User: The target is a bacterial OmpR/PhoB-type domain-containing protein, possibly just one domain of it: MTKQEIKLLKYFVENEGRVIPRSELLEKIWGLPGHINTRAPDQFIRRLRKTFEPDPAQPKYFLTIRDAGYRFVSDTETS

The starting binder is a nanobody: EVQLVESGGGVVQPGGSLRLSCVASRISSPIPMLAWYRQTPGNQRDWLATILIYGIASYADSVKGRFTVSRDNAKNTVYLQMNSLRPEDTALYYCRDHKRDYWGQGTLVTVSS

Backbone model:
Amino acid sequence: MTKQEIKLLKYFVENEGRVIPRSELLEKIWGLPGHINTRAPDQFIRRLRKTFEPDPAQPKYFLTIRDAGYRFVSDTETS
Amino acid sequence: EVQLVESGGGVVQPGGSLRLSCVASRISSPIPMLAWYRQTPGNQRDWLATILIYGIASYADSVKGRFTVSRDNAKNTVYLQMNSLRPEDTALYYCRDHKRDYWGQGTLVTVSS
């Protein structure tokens, strides 16, 4: 993983359970203004899902919260 | 096919410590995300702690400050250090590979005076 991907991962785990807006990720991880139109956060989340999800198309741990942002959870209701 | 074997369980007095091990075999690379759970009779498994690659970890509130998860990638082993143990920590402890959705067989921890 790249340094930026590791930084993103640490941020999600430090904020487990909290919905993190895209604008917050842009500012904290990329040092960019939160309104900047870029796909970088979305592309990095897709890479995290490839590494950690059993099925990246049906994520259990790195979740998209529509119109709000992204959320990491360690515990799932399925086993 | 991955294989997980937990060990290190036993009987310990309240206030004592134990270190559990979860040894992974039949893998070509370190497990990306592994977690510890515990289960008491008649209950669902409770999540305790997760460790990801690079030693990044997260804990349930019930065990923060008492339990520490760590990993040794050279040995394909993940550890759960349990300190300040209480009778309510008595349970069967499991490790889980979240990527492959595979569980170990469990190791029993009994905390009794």
């Amino acid at each position: 993983m790249t340094k930026q991907e590791i930084k993103l991962l640490k941020y999600f785990v430090e904020n487990e359970g909290r919905v993190i807006p895209r604008s917050e990720l842009l500012e904290k991880i990329w040092g960019l203004p939160g309104h900047i139109n870029t796909r970088a956060p979305d592309q990095f989340i897709r890479r995290l899902r490839k590494t950690f999800e059993p099925d990246p198309a049906q994520p259990k741990y790195f979740l998209t919260i529509r119109d709000a942002g992204y959320r990491f959870v360690s515990d799932t209701e399925t086993s | 096919e991955v294989q997980l074997v937990e060990s290190g369980g036993g009987v310990v007095q309240p206030g004592g410590s134990l270190r559990l091990s979860c040894v992974a075999s039949r893998i070509s690379s370190p497990i990306p995300m592994l977690a510890w759970y515990r289960q008491t009779p008649g209950n669902q498994r409770d999540w305790l702690a997760t460790i990801l690659i690079y030693g990044i970890a997260s804990y349930a509130d019930s065990v923060k400050g008492r339990f520490t998860v760590s990993r040794d990638n050279a040995k394909n082993t993940v550890y759960l250090q349990m300190n300040s143990l209480r009778p309510e920590d008595t349970a069967l402890y499991y490790c889980r590979d979240h990527k492959r959705d595979y569980w170990g067989q469990g190791t029993l921890v009994t905390v009794s005076s």

What is the site like?

Expert: It combines helical residues, including the hydrophobic I6, L9, V13 and F52, with F72 on a strand and loops carrying E16, K60, Y61 and the polar tail from S74 onward. All structures and outcomes here come from computed models of the complex, not from measurements. Numbering runs sequentially along each chain, without an antibody scheme.

User: Each step is compared with the parent sequence, the best design so far. How does P32H/Y54N/D101S compare with the start?

Expert: It is predicted to underperform by a wide margin. In the parent, binder P32 rests on target F52, Y54 covers target M1 and I6, and D101 forms a salt bridge with target K60. The variant has no reliable pose, so the loss cannot be traced to one edit.

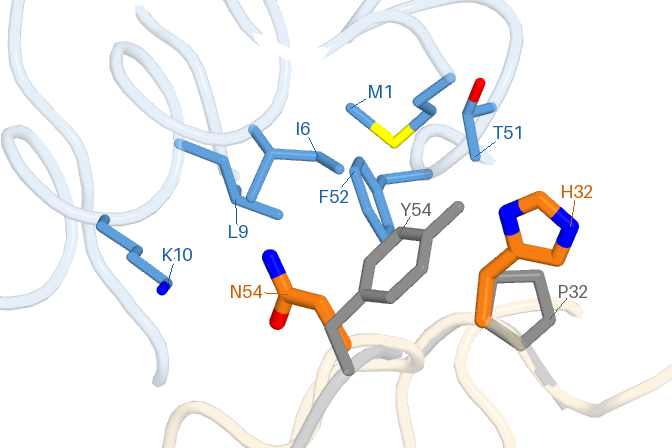
Y54N and P32H overlaid on the parent's pose, with old side chains gray, new ones orange and target residues, including M1, I6 and F52, blue. In every panel, a dashed line is a polar contact in that particular model; the text counts only contacts that most of the models share.

User: Does S58T/H98Q outperform the parent sequence at binding?

Expert: Yes, it is predicted to, and it becomes the parent. In CDR2, T58 keeps serine's hydrogen bond to target E16 and, with an extra methyl group, touches V13. In CDR3, Q98 still lies against target Y61 and adds hydrogen bonds to it and to the S74 backbone. Either edit may account for the gain, which comes although binder D101 loses its salt bridge.

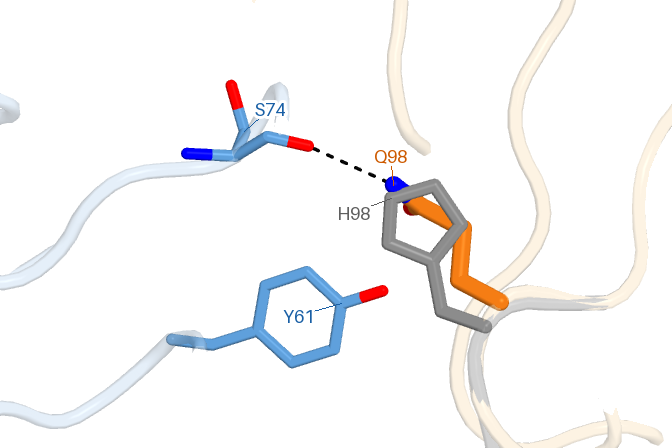
H98Q beside target Y61 and S74.

User: How would you characterise the impact of Y54G/I56M/R96I on the bound state?

Expert: It is predicted to be greatly destabilised, with no dependable pose. Binder Y54 had covered target M1 and I6, and I56 had met target L9, K10 and V13. Disturbing that packing may outweigh any relief from removing binder R96's positive charge near target K60.

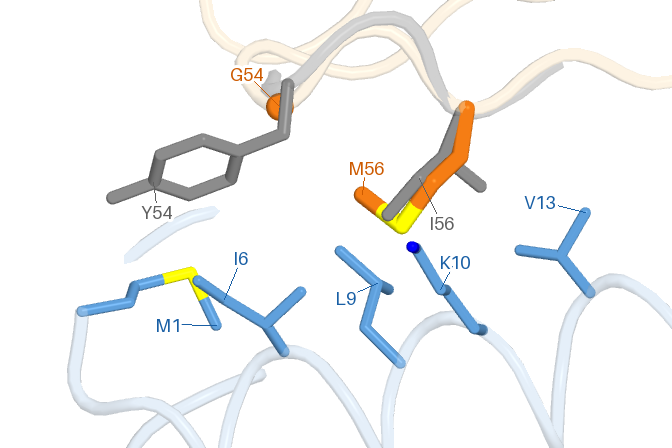
I56M and Y54G overlaid on the parent's pose, near target M1, I6, L9, K10 and V13.

User: Hypothetically, would P32A/M33S/L52I make binding worse or better?

Expert: Much worse, by prediction, and no convincing complex emerges. All three original side chains touch target F52, with binder M33 also reaching target Y61 and F72. Shrinking two and rebranching the third plausibly spoils the fit around these aromatic rings.

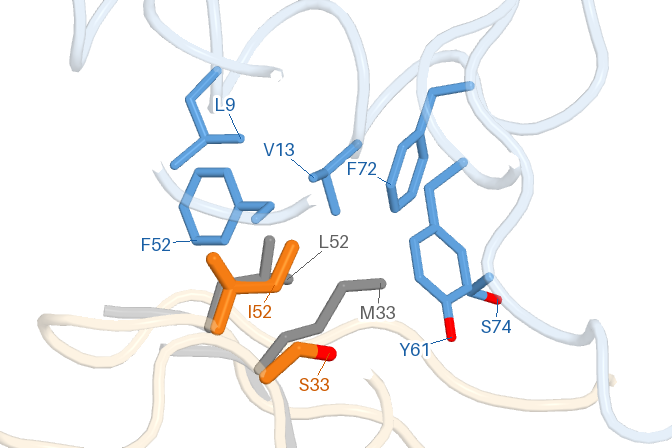
M33S and L52I overlaid on the parent's pose, near target L9, F52, Y61 and F72.

User: Evaluate Y54I/R96Y/D101N against the parent sequence.

Expert: It probably outperforms the parent in predicted binding, and is carried forward. Binder Y96 removes a like charge near target K60, while N101 hydrogen-bonds to that lysine and touches target P54, where aspartate had no steady contact. Binder I54 trades target M1 and I6 for L9. Friendlier surroundings for K60 may explain the gain, though no edit is isolated.

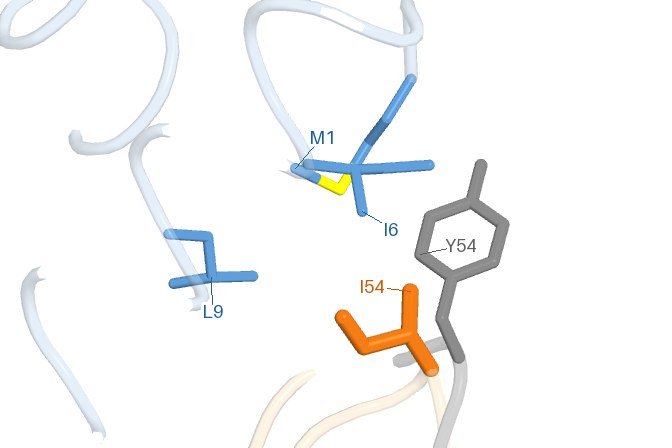
Y54I among target M1, I6 and L9.

User: Does I31S/Q98K outperform this parent?

Expert: No, it is predicted to underperform badly. Binder position 31 has no steady target contact either way. K98 still reaches target Y61 and S74 but loses the hydrogen bond to Y61, and the binder's M33 and Y37 lose links to target F72 and D75. Lysine may fit poorly, or serine may alter CDR1's shape.

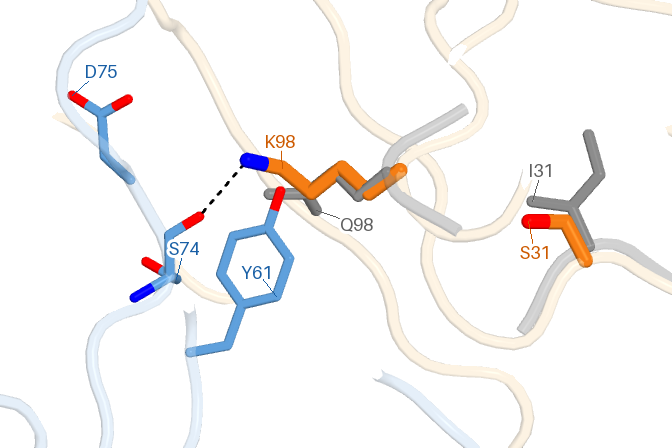
Q98K and I31S, with target Y61, S74 and D75.

User: What does I53L/I54Y/G55D do to the bound state?

Expert: The modelled bound state is stabilised, making this the new parent. The restored binder Y54 covers target M1 and I6 and hydrogen-bonds to the M1 backbone. Binder L53 touches target F52 as isoleucine did, and position 55 still has no steady contact. Framework R45 and W47 also gain backbone hydrogen bonds to target T78. Tyrosine's reach is a plausible contributor, but the credit belongs to the set.

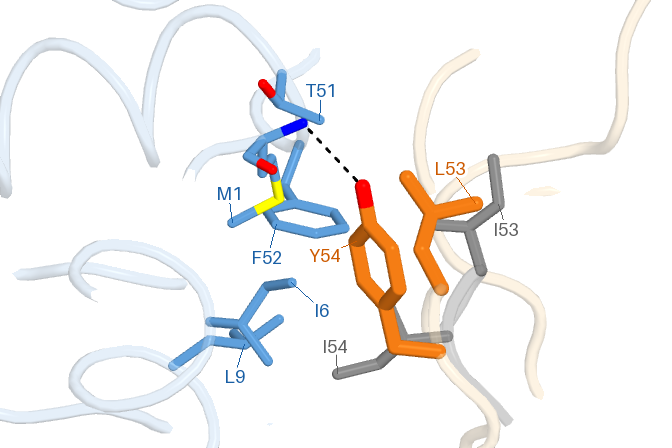
I54Y and I53L near target M1, I6, L9 and F52.

User: Would I56P/N101H make binding worse or better?

Expert: Far worse in the prediction, which finds no trustworthy pose. Binder I56 had rested on target L9, K10 and V13, and N101 had bonded to target K60. Proline could distort the CDR2 backbone, and histidine may not reproduce asparagine's geometry.

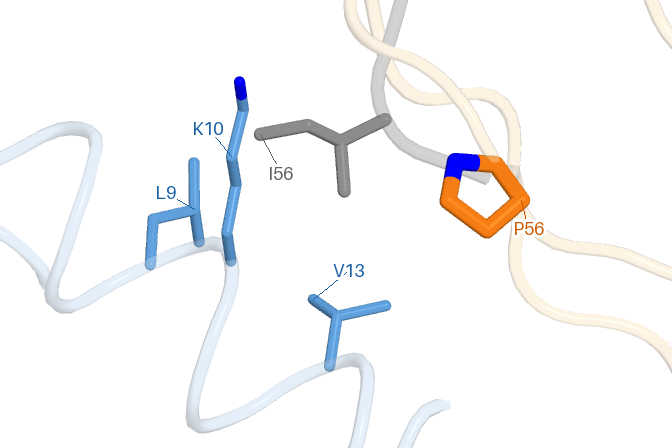
I56P overlaid on the parent's pose, beside target L9, K10 and V13.

User: How does Y96P/K99A compare with the parent sequence?

Expert: It is expected to underperform severely. Binder K99 had hydrogen-bonded to the backbone of target K50, T51 and E53, whereas alanine only touches P54. Binder P96 loses tyrosine's contact with target E77, and the framework bonds to target T78 disappear. Lysine's ammonium group suits the exposed carbonyls at a helix end, so its removal is a likely cost.

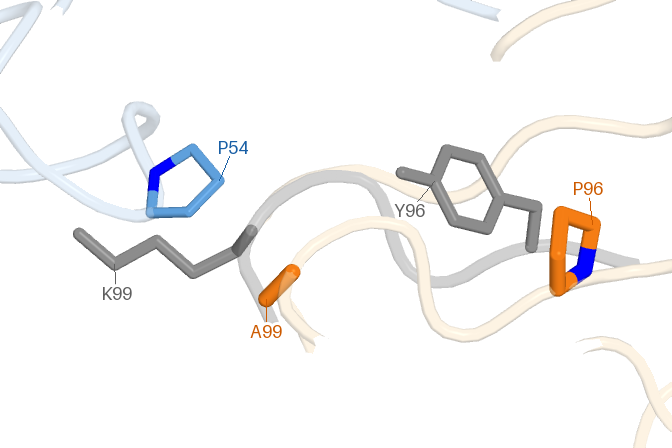
K99A and Y96P with target P54, the parent overlaid on the new pose.

User: Does P32R/I56L/Y96F outperform the parent?

Expert: No, its predicted binding is far weaker. Binder R32 adds a hydrogen bond to the target T51 backbone and L56 keeps isoleucine's partners, but F96 loses target E77. Framework Y37 and R45 also let go of target D75 and T78. A new hydrogen bond need not mean a better interface overall.

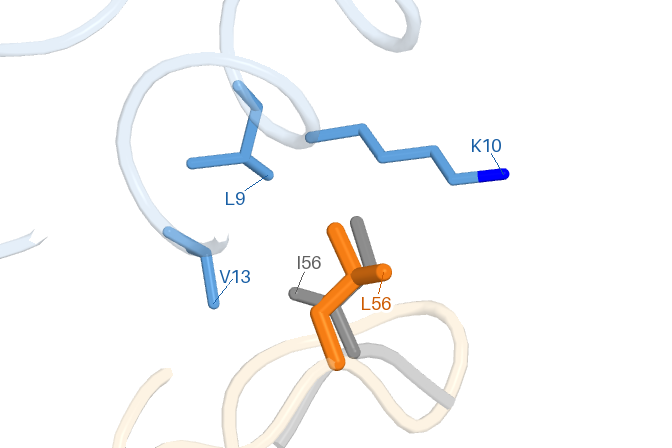
I56L against target L9, K10 and V13.

User: How would you characterise the bound state with P32R/Y96E/N101P?

Expert: It is strongly destabilised in the model, and the pose changes. Binder R32 leaves target F52 for a salt bridge with E16, binder E96 pairs with target K10 instead of E77, and P101 has no steady partner. These salt bridges belong to a different arrangement and apparently cannot replace the original fit.

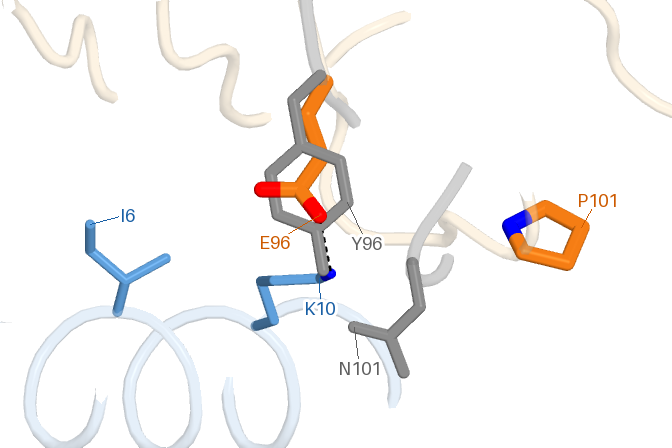
Y96E and N101P with target I6 and K10, the parent overlaid on the new pose.

User: Hypothetically, is binding worse or better with P32V/L52F/T58Y?

Expert: Much worse, as computed. Binder V32 still touches target F52, and the new phenylalanine additionally reaches target L9, V13 and F72. However, binder Y58 loses the hydrogen bond to target E16, and bonds to target E77 and T78 vanish. The larger rings may shift the binder away from the tail.

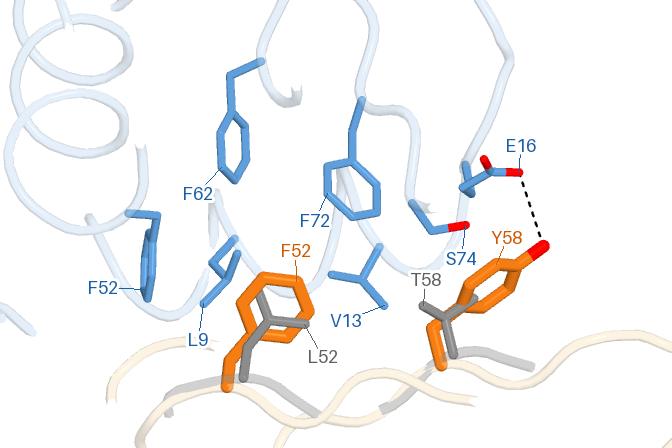
L52F and T58Y among target L9, V13, E16, F52, F72 and S74.

User: Evaluate L53E/Y96F against the parent sequence.

Expert: It probably matches the parent in predicted binding, so the parent stays. Binder E53 touches target F52 as leucine did, presumably through its methylene groups. Binder F96 lies against target E77 without the hydrogen bond. That hydroxyl therefore looks dispensable, suggesting that P32R/I56L/Y96F suffers mainly from its other edits.

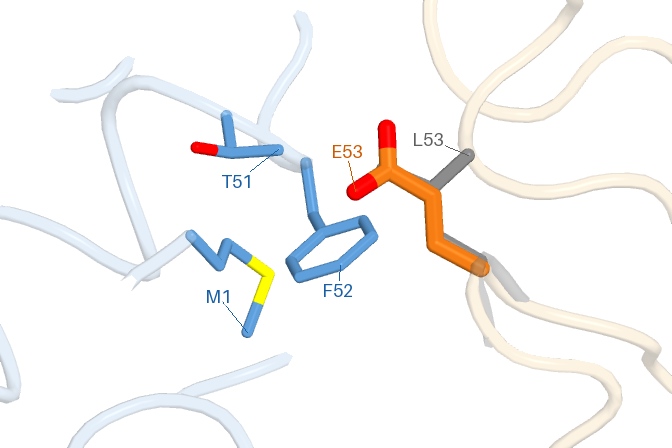
L53E near target M1, T51 and F52.

User: Does Y54M/K99N/N101E outperform the parent?

Expert: No, it is predicted to fall far short, without a reliable pose. Methionine lacks the hydroxyl that binder Y54 offers target M1, and asparagine is probably too short to replace K99's bonds to the target backbone. Binder N101's bond to target K60 is also at stake, but the causes cannot be separated.

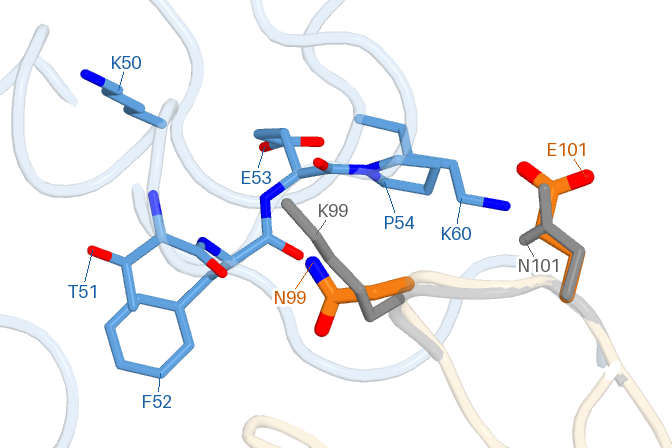
K99N and N101E overlaid on the parent's pose, near target K50 through P54 and K60.

User: What is the impact of L52M/A57V/K99Q on the bound state?

Expert: The models show it heavily destabilised. Binder M52 reaches more target residues and position 57 still only grazes target V13. Binder Q99 keeps target F52 but loses lysine's backbone partners, and the framework bonds to target T78 go too. This again suggests that position 99 needs both length and positive charge.

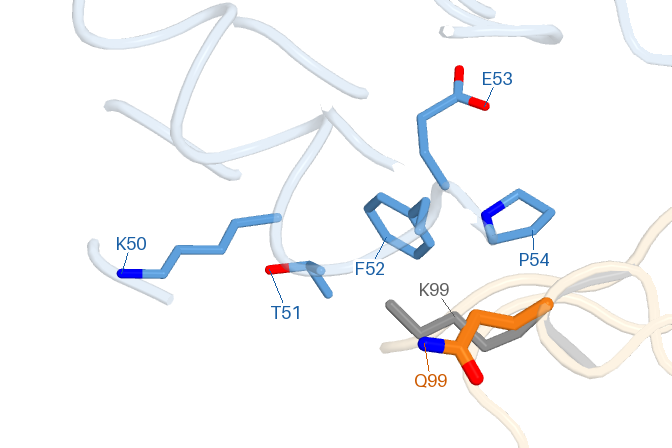
K99Q beside target K50, T51, F52 and E53.

User: Would P32K/T58N/Y96R make binding worse or better?

Expert: Worse, according to the prediction. Binder K32 stays on target F52, and N58 keeps threonine's contacts while adding a bond to target S74. Binder R96, though, only brushes target E77, and the framework bonds to target T78 are lost, which may outweigh that addition.

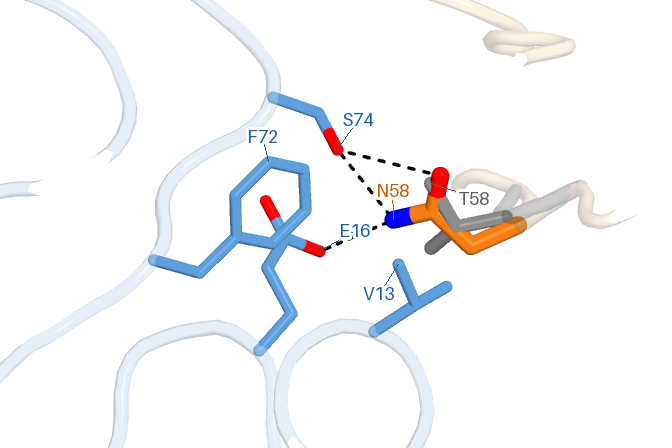
T58N near target V13, E16 and S74.

User: How does T50K/Y54S/A57S fare against the parent sequence?

Expert: It is predicted to underperform greatly. Binder K50 gains a hydrogen bond to target S74, but the small S54 retains only target I6, losing M1, and S57 gives up a faint touch on target V13. Contacts with target F72, D75 and T78 also thin out. Lost aromatic cover or crowding by lysine could be responsible.

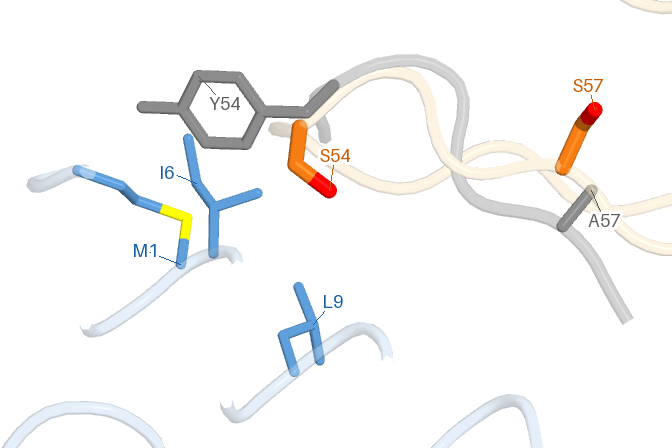
Y54S and A57S with target M1, I6 and L9.

User: Does Y96W/Q98N/N101A outperform the parent?

Expert: No, its computed binding is much poorer. Binder W96 barely reaches target E77, the shorter N98 bonds to target Y61 but misses the S74 backbone, and A101 loses target P54 and K60. The framework bonds to target T78 also disappear, consistent with a looser hold on the target's loops.

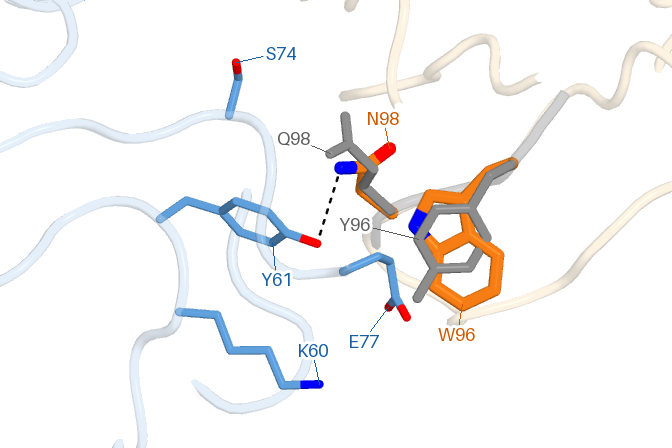
Q98N and Y96W near target K60, Y61, S74 and E77.

User: Which design is best overall?

Expert: The parent established by I53L/I54Y/G55D, which has a confidently modelled interface and is predicted to bind far better than the start. Its net edits are I53L/G55D/S58T/R96Y/H98Q/D101N, giving: EVQLVESGGGVVQPGGSLRLSCVASRISSPIPMLAWYRQTPGNQRDWLATILLYDIATYADSVKGRFTVSRDNAKNTVYLQMNSLRPEDTALYYCYDQKRNYWGQGTLVTVSS

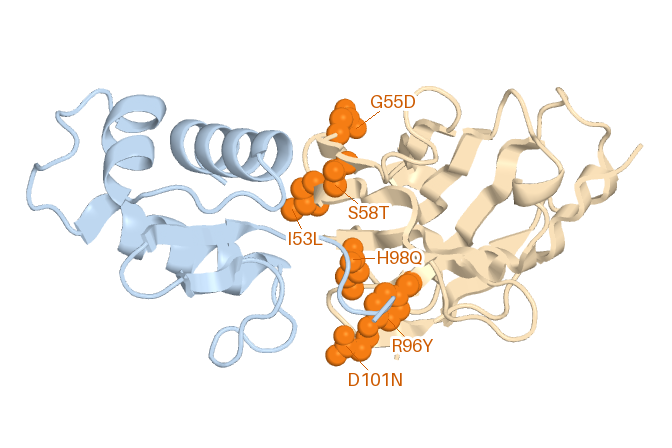
The whole final complex, with the target pale blue, the binder pale orange and side chains that differ from the start as orange spheres.

User: What does this target want from a binder?

Expert: The predictions favor closely fitted hydrophobic side chains, with binder P32, M33 and L52 around target F52, and I56 on target L9, K10 and V13. Tyrosine at binder position 54 covers target M1 and I6, although isoleucine also appears in an improved design.

Around that core, they favor polar groups with suitable reach: binder K99 for the target backbone at K50, T51 and E53, Q98 for target Y61 and S74, T58 for target E16, and N101 for target K60. Tyrosine or phenylalanine at binder position 96 suits target E77, while framework Y37, R45 and W47 hold the target's tail. Binder position 53 seems more tolerant.

Since the edits come in groups, these preferences are inferences. The predictions argue against replacing binder K99 or P32, putting small residues at 54, adding bulky rings at 52 and 58 together, or introducing prolines at the interface. They also disfavor gaining a local contact while losing the framework's hold on the tail.